Scientist: The target is a DUF2489 domain-containing protein from Burkholderiales: MKKHTTHWEYVRSVRQQVVSTAQAMLDGRLSFLIGSRQLAGLRHETDITDDDADFLIFVAIDSETDAFPLGSVREHWDQRALAKLEPKIKEAEFWASTVGADACRSLIARFAE

The starting antibody Fv, with heavy (HC) and light (LC) chains each numbered sequentially, is: VH: QVQLVQSGAEVKKPGSSVKVSCKASGGDPKYVTISWVRQAPGQGLEWMGWIIIYLGIKNYAQKFQGRVIITADESSNTAYMELNSLKSEDTAVYYCAKNNQDFLSRRGSGHDYPGEIWGQGTMVTVSS VL: DIVLTQTPLSLPVSLGDQASISCRSSQSLLLFDGRNNLHWYLQKPGQSPKLLIYKSSNKASGVPDRFSGSGSGTDFTLKISRVEAEDLGVYFCSQTFSLSKYTFGAGTKLELK

Structure prediction before any mutation:
């Protein structure tokens, strides 16, 4: 079905989604683990090179943390097992914020229009 | 096929530091992750940390946090491990190992593990 | 930390014997997608470790068919159907469940009687 959105209008909307996601991560409103998965998933939709260093940081965070149950997947886990993982998830969250914060700021600056 | 070549053996005094290098070459080494693992004589293997050379992203084992510094030189595809405040119990062979997958495979690296390819090891002896 | 307990620590064999090495994890290594983050390495004297089995049951490239891995959750086994002289050395299990905490078992020395 033809939409009222051009390719460029779509790209701009995805870039704004990247900005709002990155800002939410920096503000503590969105988990760095969840946010990194979202940013990695948007990488190819922003009309940039495949090896963009800012997005590759979130690809790396996602890759190193994709074993952790996040969001709705947690509903399918035994709660004792999940409780044993929580300290490790918190450790990963801190690590992710440490390595990803500058890339968040960079993407916000690059896509602010 | 990636190859890992480490710097030569070192003898150090207690309280000093050591810096071991690991050069990745051959294949496509740009996106490799390098892990550092040590083995004291007659003992098992102990993971120290890892680095993604291209991005400089790293993580340390909690045991070594504050004593180990892992760095990289992207231009030469070389990773470094520096261990400070050496003690006799730090006498070990120090290995670098390439993790199984590069980080670009979002779903294919659902976890990573050292040891697809290992360096030859660097003996570090700490003695007074 | 996830503790891996290997048994036996020493396994004397004759060439041609079947050998079986156990690795027990202090926590489940089962991912929500059914994979297990448990791996097996062989270290021959004076050599670097070599990967044999990844993710519980997958043979690494070039590993002979006499090697097999099995198990799930907390209990894992490496089997050698017919021990050859080149198989002698120390076998380690390893887990990569947590981002920042890769651990190894203490090793099982496979040696001639």
């Amino acid at each position: 079905m033809k939409k009222h959105t051009t390719h460029w209008e779509y790209v701009r909307s995805v870039r704004q989604q990247v900005v709002s996601t990155a800002q939410a991560m920096l503000d503590g409103r969105l988990s760095f683990l969840i946010g990194s998965r979202q940013l990695a998933g948007l990488r190819h939709e922003t009309d940039i090179t495949d090896d963009d260093a800012d997005f590759l940081i979130f690809v790396a965070i996602d890759s190193e943390t994709d074993a952790f149950p996040l969001g709705s997947v947690r509903e399918h886990w035994d709660q004792r097992a999940l409780a044993k993982l929580e300290p490790k998830i918190k450790e990963a969250e801190f690590w992710a914020s440490t390595v990803g914060a500058d890339a968040c700021r960079s993407l916000i600056a690059r896509f602010a229009e | 096929q990636v190859q890992l070549v480490q710097s030569g053996a070192e003898v150090k005094k207690p309280g000093s530091s050591v810096k071991v290098s690991c050069k990745a070459s051959g294949g496509d080494p740009k996106y490799v992750t390098i892990s550092w693992v040590r083995q004291a004589p007659g003992q098992g293997l102990e993971w120290m940390g890892w680095i993604i050379i291209y991005l400089g992203i790293k993580n340390y084992a909690q045991k070594f946090q504050g004593r180990v510094i892992i760095t990289a030189d992207e231009s030469s595809n070389t990773a470094y491990m520096e261990l400070n405040s050496l003690k006799s119990e730090d006498t070990a062979v120090y290995y670098c190992a390439k993790n199984n997958q590069d980080f670009l495979s979002r779903r294919g690296s659902g976890h990573d593990y050292p040891g697809e390819i290992w360096g030859q090891g660097t003996m570090v002896t700490v003695s007074s | 930390d996830i503790v891996l307990t290997q048994t036996p620590l020493s396994l004397p064999v004759s060439l041609g014997d079947q050998a079986s090495i156990s690795c027990r994890s202090s926590q489940s290594l089962l991912l929500f997608d059914g994979r297990n983050n448990l791996h097996w390495y062989l270290q021959k004297p004076g050599q670097s470790p070599k990967l044999l089995i990844y993710k519980s049951s997958n043979k690494a490239s070039g590993v002979p068919d006499r090697f097999s891995g099995s198990g799930s959750g907390t209990d894992f086994t490496l089997k050698i159907s017919r021990v050859e002289a080149e198989d002698l050395g120390v076998y380690f299990c390893s887990q990569t469940f947590s981002l920042s905490k890769y651990t190894f078992g203490a090793g099982t020395k496979l040696e001639l009687k």

All structures and binding outcomes here are computed, not measured.

The first trial is HC Ser109→Trp, where the serine grazes target Asp66. What is the predicted effect on binding?

Colleague: It impairs it. The tryptophan finds no steady contact, so it seems to add bulk for no return.

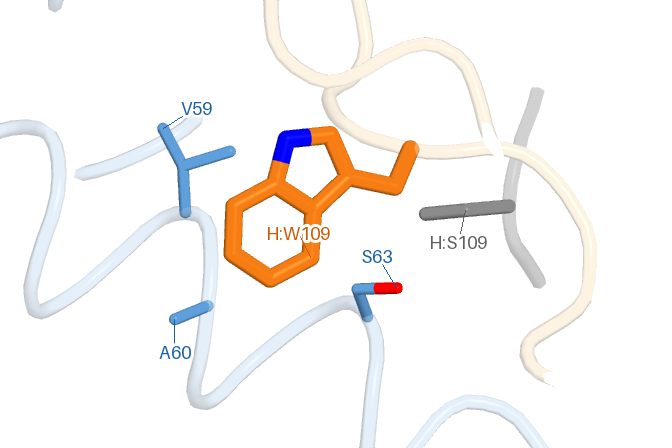
HC Ser109→Trp near target Val59, Ala60 and Ser63, with the old binder overlaid on the new pose, the old side chain gray, the new orange and target residues blue. Dashes in these pictures mark polar contacts in a single prediction; the discussion ignores those that don't recur across predictions.

Scientist: HC Tyr54 rests against target Leu56. Would HC Tyr54→Trp lose grip?

Colleague: Yes, its modelled grip loosens. The larger ring holds no lasting contact, suggesting a poor fit, although HC Tyr31 now reaches target Leu56 and LC Phe97 reaches target Ala67.

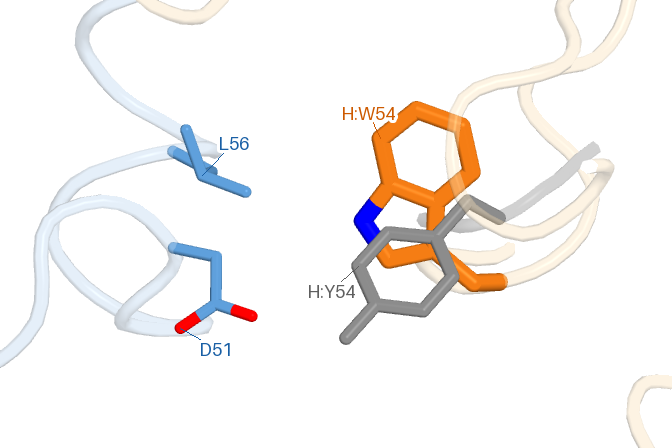
HC Tyr54→Trp with target Asp51 and Leu56.

Scientist: HC Tyr31 brushes target Asp51 and Leu56, HC Leu104 lies against that leucine, and HC Asp112 sits near the like-charged target Glu64. Is HC Tyr31→Asn/Leu104→Phe/Asp112→Leu likely to strengthen binding?

Colleague: No, it is predicted to weaken it greatly. No reliable pose emerges, so contacts cannot explain the loss or single out a mutation.

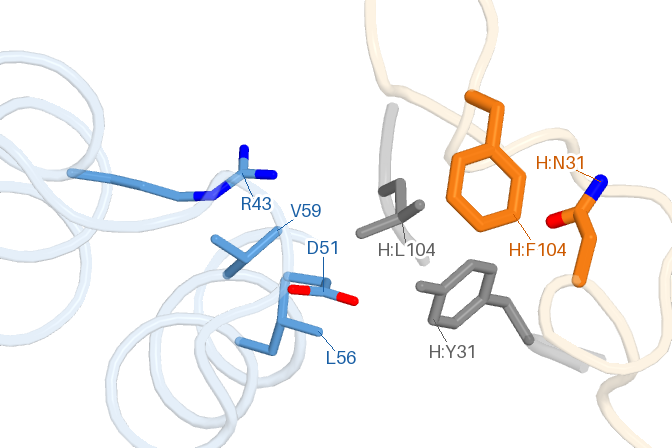
HC Tyr31→Asn/Leu104→Phe, overlaid on the earlier pose, with target Arg43, Asp51, Leu56 and Val59.

Scientist: HC Asn59 touches target Trp95, LC Leu31 touches target Ala67, and LC Leu99 meets target Glu64, Ala92 and Trp95. Will HC Asn59→Asp/LC Leu31→Ile/LC Leu99→Ala engage more strongly?

Colleague: No, less strongly, by prediction. The isoleucine keeps target Ala67, but the aspartate only skims target Trp95 and the alanine hardly reaches target Glu64. Thinner packing around that tryptophan is a plausible cause.

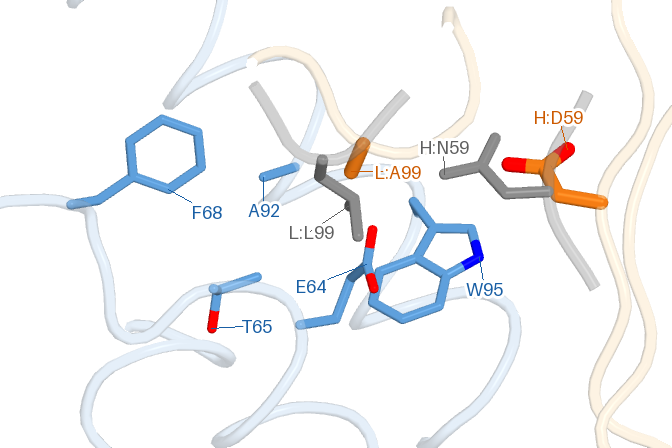
HC Asn59→Asp/LC Leu99→Ala with target Glu64, Phe68, Ala92 and Trp95.

Scientist: LC Lys101 just reaches target Glu91. True or false: LC Lys101→Asp would outperform the incumbent, still our starting design.

Colleague: True, it is predicted to bind better and becomes the incumbent. The aspartate lightly touches target Lys88, so the gain may come from replacing repulsion near that lysine with attraction.

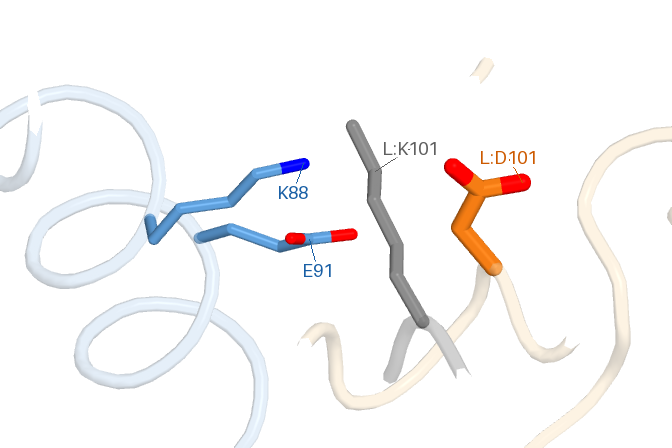
LC Lys101→Asp with target Lys88 and Glu91.

Scientist: HC Lys30 forms a salt bridge with target Asp51. Briefly, what does HC Lys30→Gln do?

Colleague: It impairs predicted binding. Glutamine has no stable partner, and HC Leu55 loses target Ala53. The positive charge probably matters here.

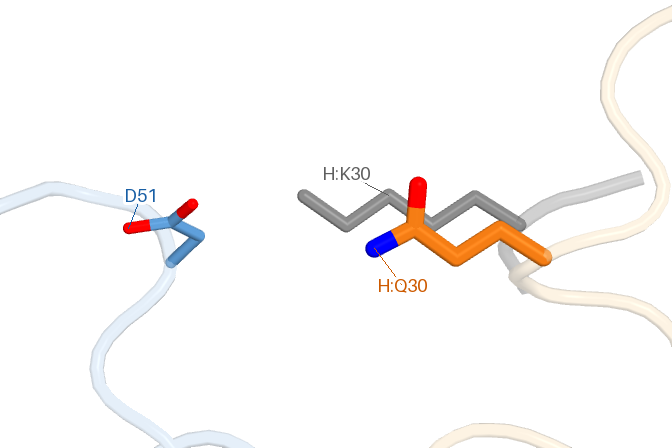
HC Lys30→Gln with target Asp51.

Scientist: HC Asp102 has no steady target contact. Would HC Asp102→Arg loosen the hold?

Colleague: Yes, the computed hold loosens. The arginine merely brushes target Ser63, which does not explain the decline.

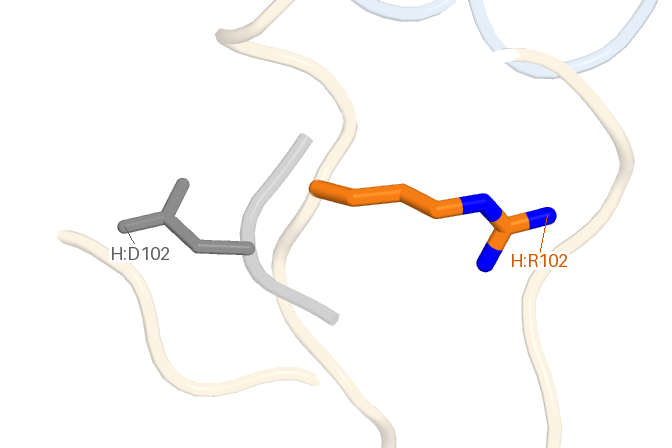
HC Asp102→Arg, with no target residue close enough to draw.

Scientist: LC Phe97 leans on target Leu85. Is LC Phe97→Leu likely to strengthen binding?

Colleague: Yes, that is the prediction, and it becomes the incumbent. Leucine keeps target Leu85, which LC Leu31 now also touches. HC His111 gains target Phe68, and LC Gln27 hydrogen-bonds to the backbone of target Lys84, though HC Leu55 loses target Ala53. The smaller side chain may let neighbouring loops settle closer.

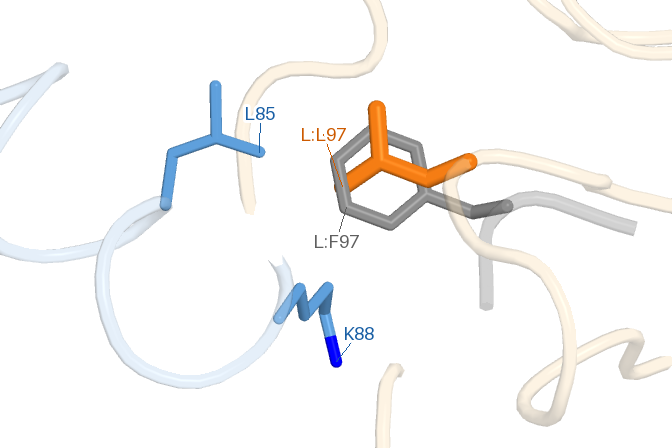
LC Phe97→Leu with target Leu85 and Lys88.

Scientist: HC Phe103 covers target Leu56, Val59 and Ala60, with a backbone hydrogen bond to target Ser63. HC Asp102 and HC Arg107 lack steady target contacts. Will HC Asp102→Arg/Phe103→Tyr/Arg107→Ile engage more strongly?

Colleague: No, far less strongly in the model. The new arginine meets target Ser63 and the isoleucine stays unengaged. The tyrosine keeps target Val59 and Ala60 but loses Leu56 and the hydrogen bond. HC Ile57 gains target Ile57, while LC Leu31 loses target Leu85. Together the mutations may distort the third HC binding loop.

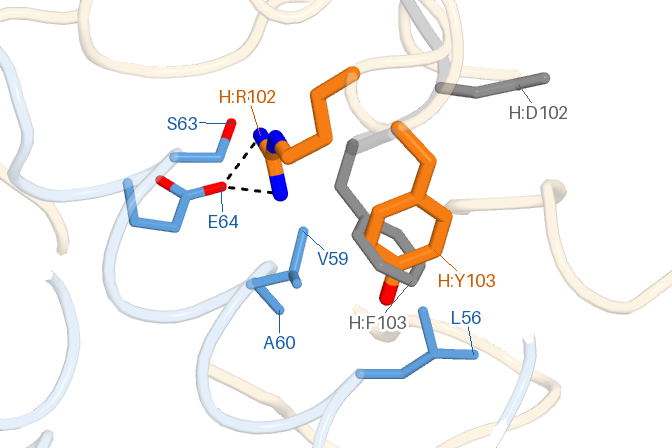
HC Asp102→Arg/Phe103→Tyr with target Leu56, Val59, Ala60 and Ser63.

Scientist: HC Thr33 has no steady target partner, LC Leu31 touches target Ala67 and Leu85, and LC Ser98 touches target Lys88. True or false: HC Thr33→Lys/LC Leu31→Asn/LC Ser98→Tyr would outperform the incumbent.

Colleague: True, it is expected to bind better, and all three carry forward. The lysine forms a salt bridge with target Glu64. The asparagine hydrogen-bonds to target Asp66 while keeping Ala67, and the tyrosine covers target Ala67, Phe68 and Leu85.

Other contacts shift both ways: target Phe68, for instance, gains LC Phe32 and loses HC His111. Pairing acidic groups while burying a nonpolar patch probably helps, but no mutation can be credited alone.

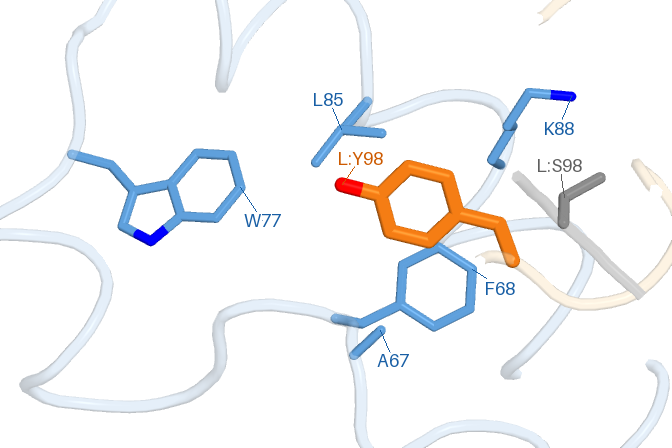
LC Ser98→Tyr with target Ala67, Phe68, Trp77, Leu85 and Lys88.

Scientist: LC Tyr98 covers that patch, HC Leu104 now grazes target Arg43 and Leu56, and LC Tyr102 hydrogen-bonds to target Glu64. How does HC Leu104→Ile/LC Tyr98→Phe/LC Tyr102→His affect binding?

Colleague: It is predicted to impair it. The isoleucine settles on target Leu56, and the phenylalanine trades target Ala67 for Lys88, which loses its packing with LC Asp101. The histidine makes no steady contact, so the missing hydrogen bond may contribute.

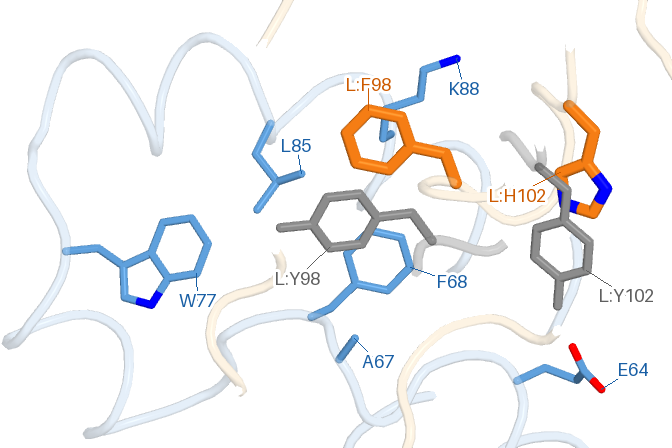
LC Tyr98→Phe/Tyr102→His with target Glu64, Ala67, Phe68, Leu85 and Lys88.

Scientist: HC Leu55 sits against target Leu56 and Ile57. Would HC Leu55→Trp lose grip?

Colleague: Yes, the predicted grip slackens. Tryptophan keeps both contacts, but HC Lys30 loses its bridge to target Asp51, HC Tyr54 loses target Ala53, and HC Ile57 loses target Trp95. The bulk seems to displace its neighbours.

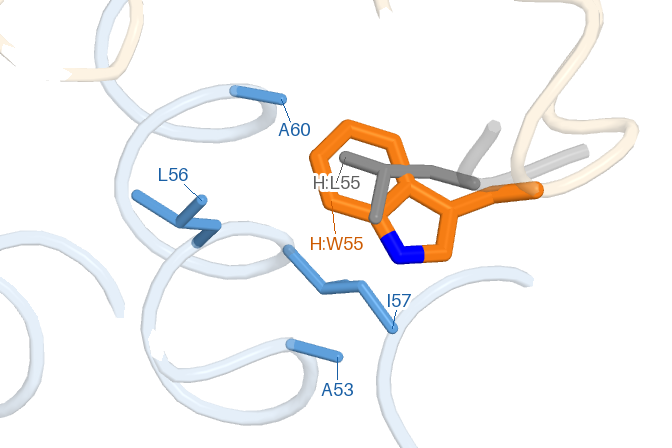
HC Leu55→Trp with target Ala53, Leu56, Ile57 and Ala60.

Scientist: HC Phe103 now touches target Ala60 and Ser63, LC Thr96 has no steady target contact, and LC Leu99 meets target Phe68, Ala92 and Trp95. Is HC Phe103→Tyr/LC Thr96→Asp/LC Leu99→Ile likely to strengthen binding?

Colleague: No, it is predicted to be about neutral, so the incumbent stays. The tyrosine adds target Val59 and a hydrogen bond to target Glu64, the isoleucine loses target Ala92, and the aspartate finds no partner. Gains and losses may cancel.

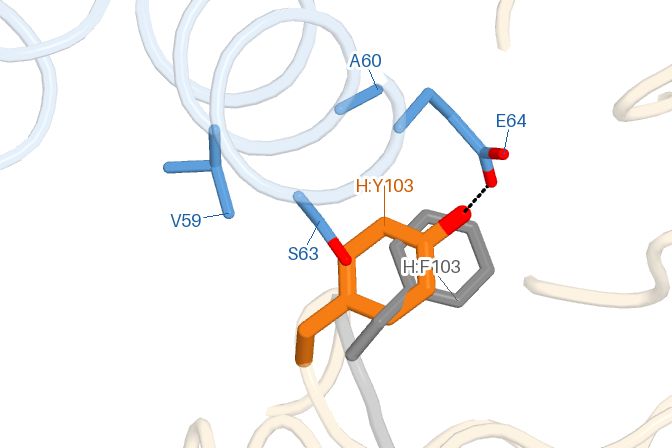
HC Phe103→Tyr with target Val59, Ala60, Ser63 and Glu64.

Scientist: HC Phe103 and LC Leu99 start from those same contacts, and HC Asp102 still has no steady one. True or false: HC Asp102→Arg/HC Phe103→Tyr/LC Leu99→Ile would outperform the incumbent.

Colleague: False, the two roughly tie in predicted binding, and the incumbent stays. The tyrosine and isoleucine behave as in the previous trial, and the arginine is unengaged. HC Leu55 gains target Ala53 and HC Gly110 gains a backbone hydrogen bond to target Asp66, while LC Asp101 loses packing against target Lys88. Both HC mutations are tolerated here, so their earlier steep decline may reflect the accompanying HC Arg107→Ile or the different background.

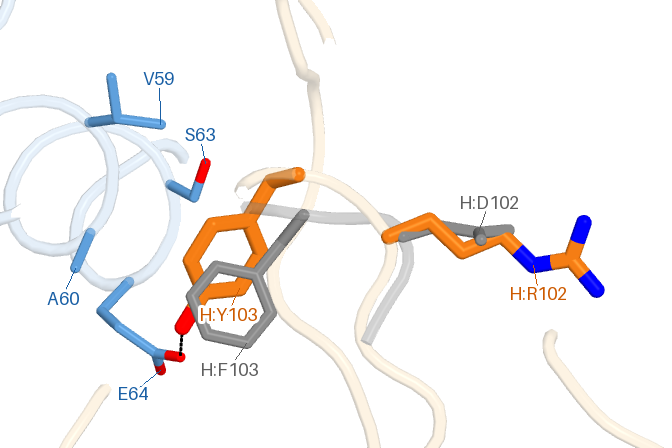
HC Asp102→Arg/Phe103→Tyr with target Val59, Ala60, Ser63 and Glu64.

Scientist: Which design is best overall?

Colleague: The one carrying HC Thr33→Lys and LC Leu31→Asn/Phe97→Leu/Ser98→Tyr/Lys101→Asp. It has a confidently modelled interface and is predicted to bind far better than the start: VH: QVQLVQSGAEVKKPGSSVKVSCKASGGDPKYVKISWVRQAPGQGLEWMGWIIIYLGIKNYAQKFQGRVIITADESSNTAYMELNSLKSEDTAVYYCAKNNQDFLSRRGSGHDYPGEIWGQGTMVTVSS VL: DIVLTQTPLSLPVSLGDQASISCRSSQSLLNFDGRNNLHWYLQKPGQSPKLLIYKSSNKASGVPDRFSGSGSGTDFTLKISRVEAEDLGVYFCSQTLYLSDYTFGAGTKLELK

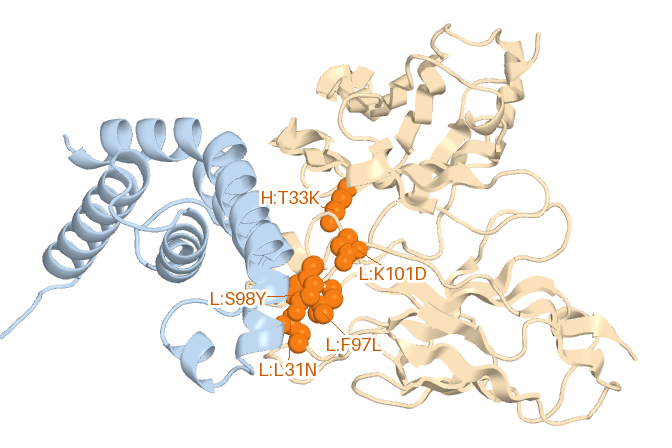
The final complex, with the target pale blue, the binder pale orange and side chains that differ from the start as orange spheres.

Scientist: What does this target want from a binder?

Colleague: The predictions favor complementary charges: HC Lys30 for target Asp51, HC Lys33 for target Glu64, and LC Asp101 for target Lys88, all salt bridges in the final model. They also favor hydrogen-bond donors, with LC Asn31 and HC His111 at target Asp66 and LC Tyr102 at target Glu64.

The preferred packing puts the aromatic LC Phe32 and LC Tyr98 over target Ala67 and Phe68, with the smaller LC Leu97 alongside. HC Leu55 covers target Leu56 and Ile57, while HC Trp50, HC Ile57 and LC Leu99 surround target Trp95.

They disfavor tryptophan at HC positions 54, 55 and 109, and neutralizing HC Lys30. Less certainly, since those mutations came in groups, they argue against shrinking LC Leu99 or replacing LC Tyr102.